# An antibody Fv against a bacterial ATP-binding cassette protein

The target was a bacterial ATP-binding cassette domain-containing protein, possibly just one domain of it. Its site combined an N-terminal stretch, helices bearing hydrophobic residues and arginines, and short connecting loops.

Target sequence: RSAMVFQHHNLFPHLTVLQNVIEGPVHAHGVPKAEAVARAEALIARVGLTEKRDAYPSELSGGQQQRVGIVRALALQPDLLLFDEPTSAL

Starting Fv: VH: QVHLVQSGAEVKKPGASVKVSCKASGYTFTVYFLHWVRQAPGQRLEWMGWILPEFNVIRYSQKFQDRVTITRDTSASTAYMELSSLRSEDTAVYYCALIGDDDDDNVFRIWGQGTMVTVSS VL: DIVMTQSPDSLAVSLGERATINCKSSQNLLRSNSGKNYLAWYQQKPGQPPKLLFYWASTRESGVPDRFSGSGSGTDFTLTISSLQAEDVAVYYCHQGYSNTLTFGGGTKVEIK

The two are predicted to dock like this:
């Protein structure tokens, strides 16, 4: 099926890449911080941004910000990561 | 060094579907957005959507979202664009293209050679 | 969607003379955080994909001849060819990379008079 990702260039500017990705899981879903960090690091690596983990959004290109936004959205919908060909949600 | 090679020209009848392939090489296919852009004869370029292959995350332009399906095969470093319910106005050259990653310029630097799709009765 | 309007639609210029192409966007393309205008220019010759000439309105892509220049800010942009050469016969497109829905101008066909 077709998939669509709601693009968020509006990362929290005062939070690092890692902090942006774990913010939802920790605060909205109550995921333990160590677990959220481990999941976020894996997602960040899968989009080639391991070296930007501790960077702030102002230090990223537009394409890098887009990838962080996608990873942040996926962190809130972990069921999508269990499929070989996930369909994204908004 | 970076190359996008597309499938060959297609002739289709109204109401049919067409699937265009785009084989990528010379970069890490899974971590960069791959875009589809079309151009009808004598008309402007129209962006159709993109895919981030690693997670099969896709965004469609609003104009095409009801008829376009973008997919990929990561083992073959290949993306696909399928357009359904074809009409004569879908006659166009379809391109895959890449936006450069390193600078915040958001421009298409690498293009496939284009695939001509002709829709006629 | 951001509408990109080019003028003129076509332009006939003698060899060695100046060609001026205008592009107007329906929204401001200057992003305050970066200080950059997300406006690009492409050249397209028959049977070929577009070739990038300028990004950020006025920054020249590597390999683009000095006779080409890009200028403008906000909503009004110009591509200038100071001394037209035969190989410059093409259609020129502006393109905005500001929004998530990327859009192109209608094109300006440049011909030798």
């Amino acid at each position: 099926r077709s998939a669509m990702v709601f693009q968020h260039h509006n990362l929290f500017p005062h939070l690092t890449v890692l902090q942006n990705v774990i913010e939802g899981p920790v605060h909205a879903h109550g995921v333990p911080k160590a677990e959220a960090v481990a999941r976020a690091e894996a997602l960040i690596a899968r989009v080639g941004l391991t070296e930007k983990r501790d960077a702030y959004p102002s230090e990223l290109s537009g394409g890098q910000q887009q990838r962080v936004g996608i990873v942040r959205a996926l962190a809130l919908q972990p069921d999508l990561l269990l499929f070989d060909e996930p369909t994204s949600a908004l | 060094q970076v190359h996008l090679v597309q499938s060959g020209a297609e002739v289709k009848k109204p109401g049919a579907s067409v699937k265009v392939s785009c084989k990528a090489s010379g970069y890490t296919f899974t971590v960069y957005f791959l875009h589809w852009v079309r151009q009808a004869p004598g008309q402007r370029l129209e962006w159709m959507g993109w895919i981030l292959p690693e997670f099969n995350v896709i965004r469609y332009s609003q104009k095409f979202q009801d008829r376009v399906t973008i997919t990929r095969d990561t083992s073959a470093s290949t993306a696909y664009m399928e357009l359904s319910s074809l009409r004569s106005e879908d006659t166009a050259v379809y391109y895959c293209a890449l936006i450069g990653d390193d600078d915040d310029d958001n421009v298409f630097r690498i293009w496939g050679q284009g695939t001509m799709v002709t829709v006629s009765s | 969607d951001i509408v990109m309007t080019q003028s003129p639609d076509s332009l006939a210029v003698s060899l060695g003379e100046r060609a001026t192409i205008n592009c107007k966007s329906s929204q401001n393309l200057l992003r305050s955080n970066s200080g950059k205008n997300y406006l690009a220019w492409y050249q397209q010759k028959p049977g070929q994909p577009p070739k990038l000439l300028f990004y950020w309105a006025s920054t020249r892509e590597s390999g683009v001849p000095d006779r080409f220049s890009g200028s403008g800010s906000g909503t009004d942009f110009t591509l200038t060819i100071s001394s037209l050469q035969a190989e410059d016969v093409a259609v020129y497109y502006c393109h905005q990379g500001y929004s998530n829905t990327l859009t192109f101008g209608g094109g300006t066909k440049v011909e030798i008079k």

Nothing was measured: every structure and binding outcome here was computed. Binder residues carry H: (heavy) or L: (light), and unprefixed residues belong to the target. Numbering is sequential along each chain, not an antibody scheme. Each trial was compared with the working design, the best so far.

## The helical face and the Ser61 loop

Trial 1 changed H:phenylalanine 55 to glutamate in CDR-H2, where the ring lay against Leu43, Arg46, Val47, Leu74 and Leu81. The edit was predicted to weaken binding. Glutamate formed a salt bridge with Arg46 but kept only Leu74 of the hydrophobic partners. An ion pair probably could not repay that loss.

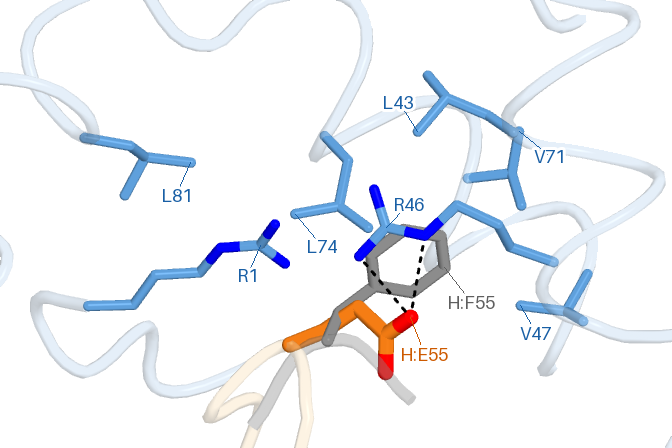
H:phenylalanine 55 (gray) to glutamate (orange), with target residues in blue, including Leu43, Arg46 and Leu74. In every panel, a dashed line is a polar contact in that particular model; the text counts only contacts that most of the models share.

Trial 2 paired H:tyrosine 32 to alanine with H:glutamate 54 to arginine. The tyrosine grazed Arg67, and the glutamate made a salt bridge with Arg46. Modelled binding worsened. H:Ala32 had no lasting contact, and H:Arg54 put positive charge beside Arg46. Repulsion was a plausible cause, though neither edit was tested alone.

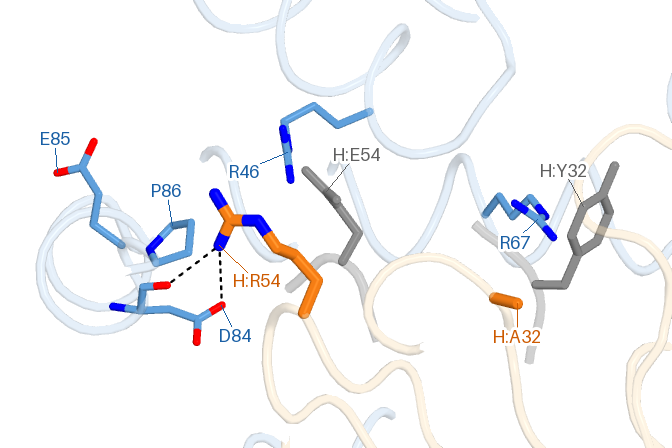
H:glutamate 54 to arginine and H:tyrosine 32 to alanine, with Arg46 and Arg67.

Trial 3 changed H:aspartate 104 to glycine in CDR-H3. The aspartate rested on Ser61 and hydrogen-bonded to the Gly62 backbone. With this edit, the predicted complex was weaker. Glycine only brushed Ser61 and Gln64. Its flexibility may have mattered more than the lost bond.

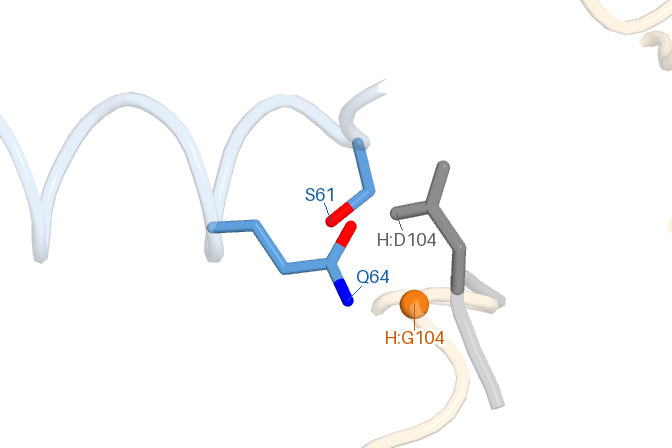
H:aspartate 104 to glycine near Ser61 and Gln64, with the old binder overlaid on the new pose.

Trial 4 changed H:phenylalanine 33 to histidine in CDR-H1, replacing a ring that covered Gln66, Arg67 and Ile70. The variant was computed to bind less well than the working design. Histidine kept only Arg67, the pose shifted, and bonds elsewhere to Arg67 and Gly62 disappeared. The smaller, more polar ring likely suited Ile70 poorly.

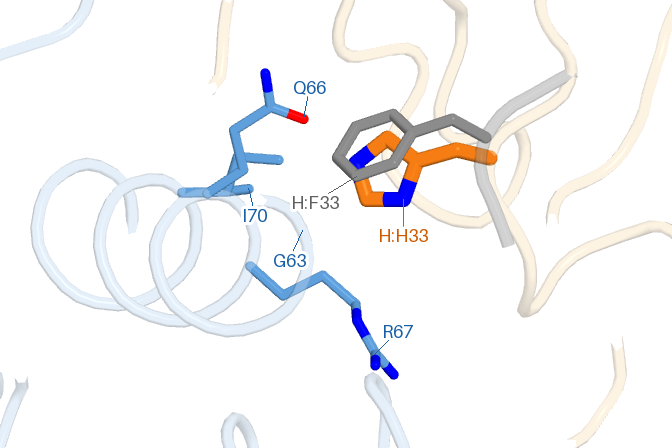
H:phenylalanine 33 to histidine, with Gln66, Arg67 and Ile70.

Trial 5 combined H:arginine 59 to glycine with H:aspartate 101 to asparagine. The arginine had no consistent partner, while the aspartate made a backbone hydrogen bond to Ser61 and a salt bridge with Arg67. Predicted affinity was similar. H:Gly59 grazed Phe6, and H:Asn101 lay against Arg67 and hydrogen-bonded to it, perhaps compensating for the ion pair.

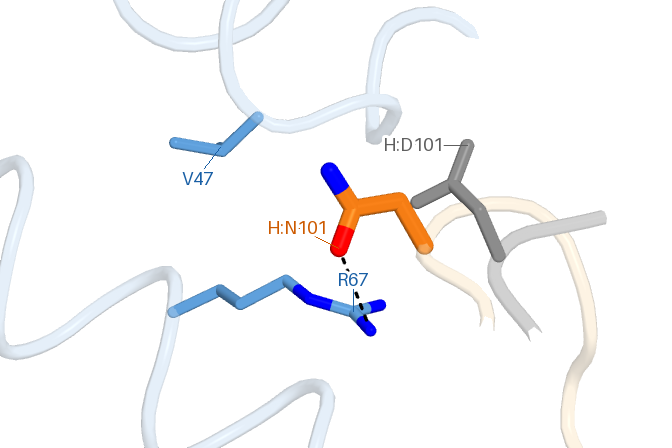
H:aspartate 101 to asparagine near Val47 and Arg67, with the old binder overlaid on the new pose.

Trial 6 changed H:valine 31 to aspartate and H:aspartate 104 to serine. The valine touched Val47 and made a backbone hydrogen bond to Arg67, while the aspartate engaged Ser61 and Gly62. Binding was expected to stay flat. Both replacements made only glancing contacts, but the shifted pose let H:Trp50 hydrogen-bond to Gln66 and H:Arg59 reach Phe6, possibly offsetting the losses.

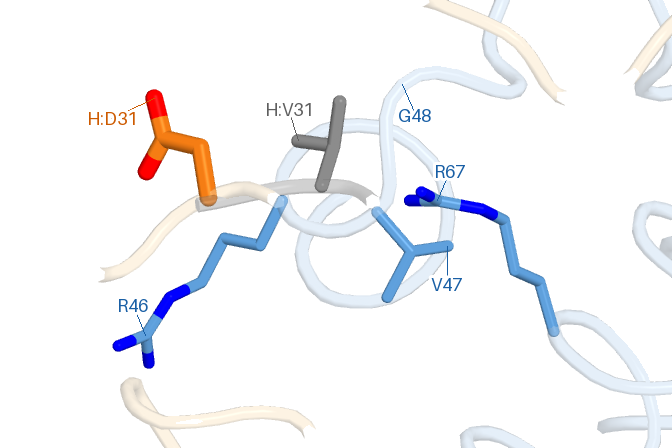
H:valine 31 to aspartate, with Arg46, Val47 and Arg67.

## The N-terminal stretch

Trial 7 changed L:asparagine 100 to aspartate in CDR-L3, where the asparagine skimmed Gln66. This was predicted to leave binding unchanged. Aspartate settled against His8, apparently to little benefit. The starting Fv remained the working design.

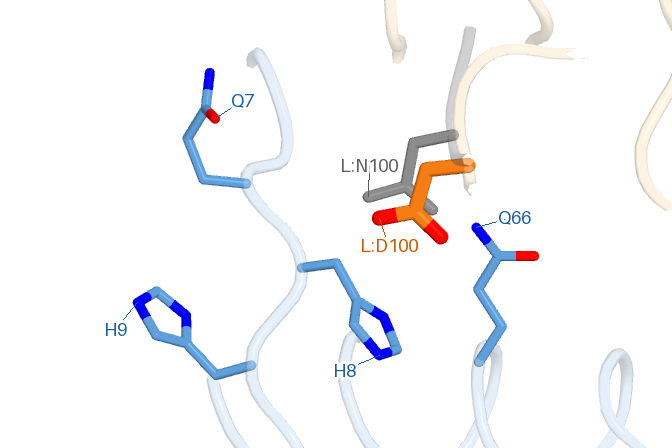
L:asparagine 100 to aspartate, with His8 and Gln66.

Trial 8 joined H:valine 31 to lysine with H:isoleucine 58 to valine. H:Val31 contacted Val47 and Arg67, while H:Ile58 touched Ala3 and paired backbone to backbone with Met4. Modelled binding improved, and both edits were carried forward. H:Lys31 kept the Arg67 bond but lost Val47. H:Val58 added contact with Val5 and a backbone bond with Phe6, and L:Asn100 gained a hydrogen bond to His8. The longer strand-like pairing may have helped, although the edits were not separated here.

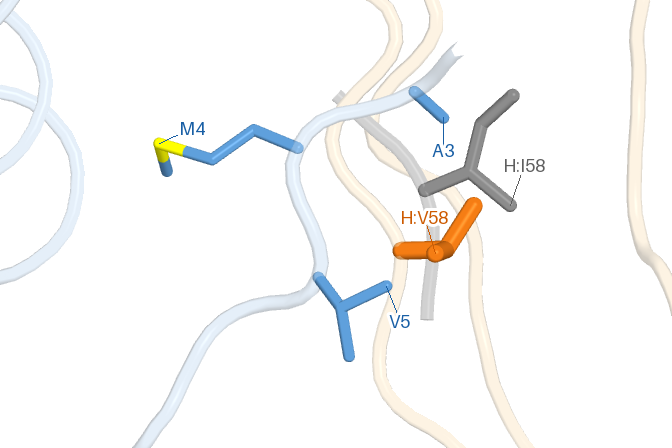
H:isoleucine 58 to valine, with Ala3, Met4 and Val5.

Trial 9 changed H:valine 57 to alanine, trimming a side chain that met Met4 and Ile70. The predicted complex was about as tight, and valine stayed. Alanine retained Ile70 but not Met4, and H:Phe55 lost Leu43, suggesting that those two contacts contributed little.

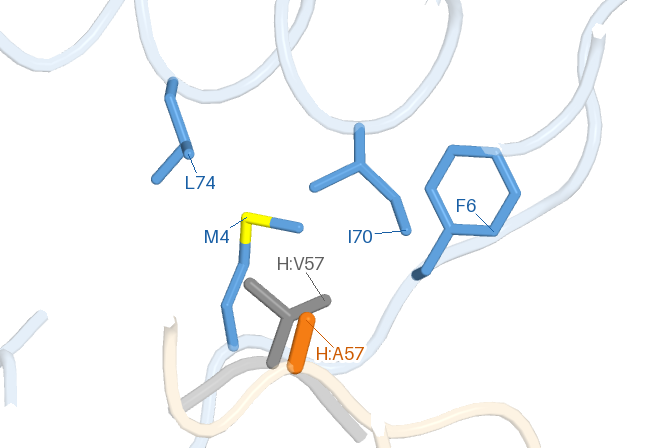
H:valine 57 to alanine, with Met4, Phe6 and Ile70.

Trial 10 changed H:lysine 31 to arginine, H:valine 58 to phenylalanine and H:aspartate 104 to tryptophan. The old residues engaged Arg67, Ala3 through Phe6, and Ser61 and Gly62, respectively. Computed binding fell far below the working design's. H:Arg31 traded the Arg67 bond for contact with Val47 and Gly48, H:Phe58 kept the backbone pairing, and H:Trp104 moved onto Lys52 and Gln64. Added bulk or lost hydrogen bonds could have been responsible, but no single edit could be blamed.

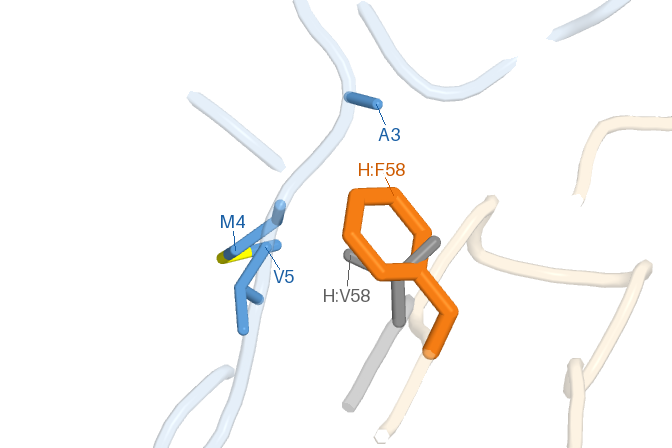
H:valine 58 to phenylalanine, with Ala3, Met4 and Val5.

## Around Gln66 and the adjoining loop

Trial 11 changed L:asparagine 100 to glutamine. The asparagine now lay against His8 and hydrogen-bonded to it. Predicted affinity was similar, so the edit was not adopted. The longer amide held His8 and also reached Gln66, while H:Leu52 lost Ile70, possibly an even trade.

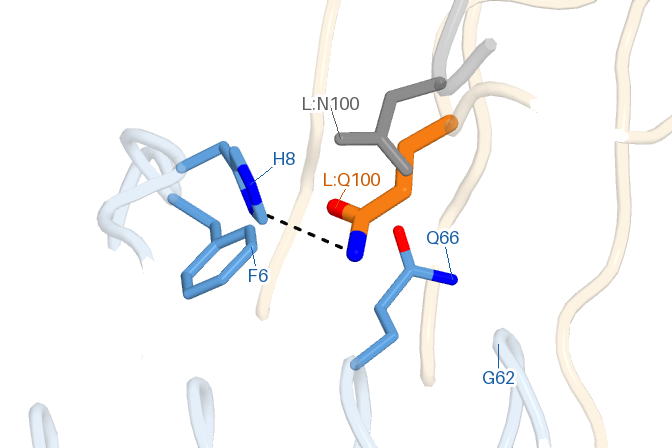
L:asparagine 100 to glutamine, with His8 and Gln66.

Trial 12 changed H:phenylalanine 33 to leucine, removing the ring from Gln66, Arg67 and Ile70. Binding was expected to drop sharply. Leucine only grazed Ile70, and H:Lys31 lost its Arg67 bond, although the light chain gained contacts with Glu59 through Ser61. Together with trial 4, this suggested a need for a broad, nonpolar ring.

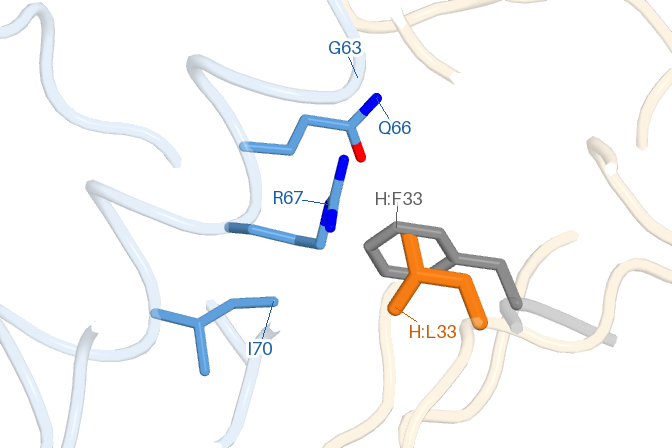
H:phenylalanine 33 to leucine, with Gln66, Arg67 and Ile70.

Trial 13 combined H:lysine 31 to isoleucine, H:aspartate 104 to phenylalanine and L:asparagine 100 to glutamine. The old residues hydrogen-bonded to Arg67, Gly62 and His8, respectively. The set was predicted to strengthen binding, and all three edits entered the working design.

H:Ile31 recovered Val47 while keeping the Arg67 bond, H:Phe104 lay along Glu59, Leu60 and Ser61, and L:Gln100 hydrogen-bonded to Gln66. Broader packing probably outweighed the loss of H:Asp101's salt bridge to Arg67. The glutamine alone had been neutral, pointing to the heavy-chain edits or the combination.

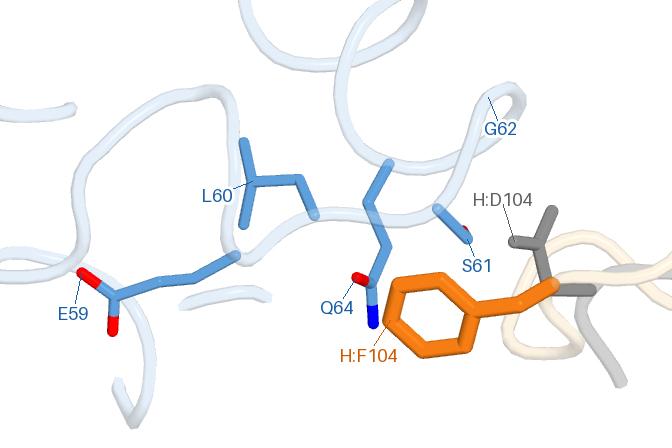
H:aspartate 104 to phenylalanine, with Glu59, Leu60 and Ser61.

## The heavy-chain loops and their bases

Trial 14 returned H:valine 58 to isoleucine. The valine touched Ala3 and Val5 and paired with the Met4 and Phe6 backbones. Modelled binding worsened. Isoleucine kept both backbone bonds but lost Val5, and L:Gln100 lost its Gln66 bond. This isolated a preference for valine, probably reflecting side-chain fit rather than backbone pairing alone.

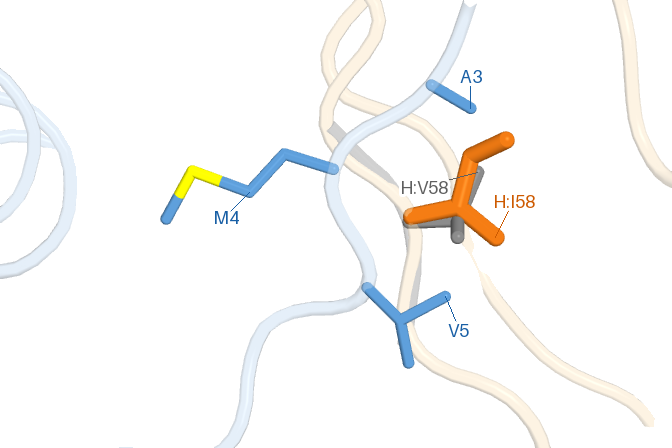
H:valine 58 to isoleucine, with Ala3, Met4 and Val5.

Trial 15 changed H:isoleucine 99 to leucine at the base of CDR-H3, where the isoleucine had no persistent target contact. The predicted complex was tighter, and the edit was kept. Leucine likewise stayed off the target, while L:Gln100 switched its hydrogen bond from Gln66 to His8. These contacts did not explain the gain; altered support for the loop was one possibility.

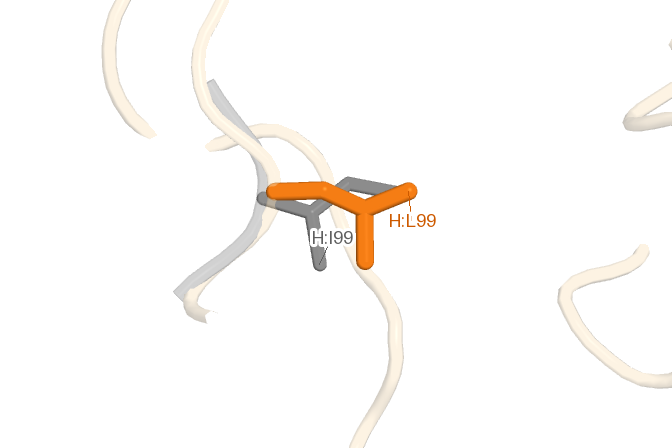
H:isoleucine 99 to leucine, with no target residue near enough to draw.

Trial 16 changed H:tyrosine 32 to alanine, H:phenylalanine 33 to glycine and H:asparagine 56 to isoleucine. The tyrosine leaned on Arg67, the phenylalanine covered Gly63, Gln66, Arg67 and Ile70, and the asparagine touched Ala3 and paired with the Met4 backbone. Predicted affinity was far lower. The binder could not be placed reliably, leaving its contacts unknown. Losing H:Phe33 was a plausible contributor, given the earlier single edits there.

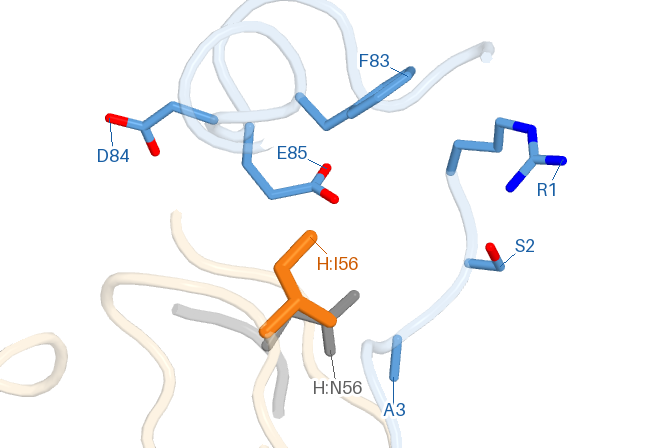
H:asparagine 56 to isoleucine, with Arg1, Ser2 and Ala3.

## The whole interface

The best design came from trial 15 and was predicted to bind far better than the start, with a confidently modelled interface. Its changed residues were H:Ile31, H:Val58, H:Leu99, H:Phe104 and L:Gln100.

Final Fv: VH: QVHLVQSGAEVKKPGASVKVSCKASGYTFTIYFLHWVRQAPGQRLEWMGWILPEFNVVRYSQKFQDRVTITRDTSASTAYMELSSLRSEDTAVYYCALLGDDDFDNVFRIWGQGTMVTVSS VL: DIVMTQSPDSLAVSLGERATINCKSSQNLLRSNSGKNYLAWYQQKPGQPPKLLFYWASTRESGVPDRFSGSGSGTDFTLTISSLQAEDVAVYYCHQGYSQTLTFGGGTKVEIK

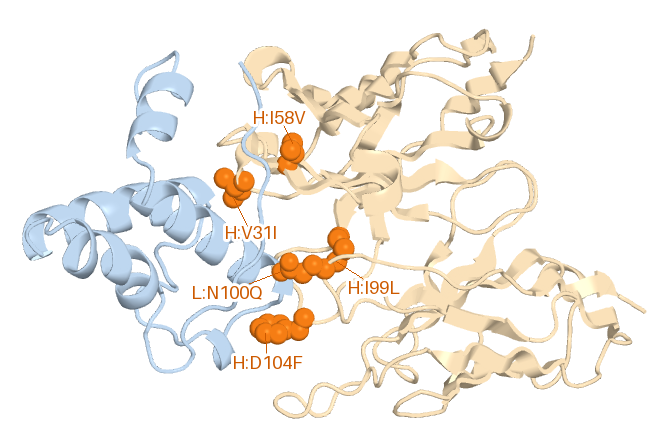
The final complex, with the target pale blue, the binder pale orange and side chains that differ from the start as orange spheres.

The predictions favored two nonpolar aromatic anchors: H:Phe33 across Gln66, Arg67 and Ile70, and H:Phe55 on the leucine-rich patch around Val47. They also favored CDR-H2 backbone pairing with Met4 and Phe6, with compact H:Val58 preferred to isoleucine, and H:Leu99 behind the interface. Hydrophobic H:Ile31, aromatic H:Phe104 and the long amide of L:Gln100 were favored as a set. Acidic H:Glu54 and H:Asp102 met Arg46 and Arg67 in the final model.

By these predictions, the edits to avoid were shrinking H:Phe33, making H:Phe55 acidic and placing glycine at H:104. Positive charge facing Arg46 and simultaneous enlargement of H:31, H:58 and H:104 also looked unfavorable, though that evidence came only from combined edits.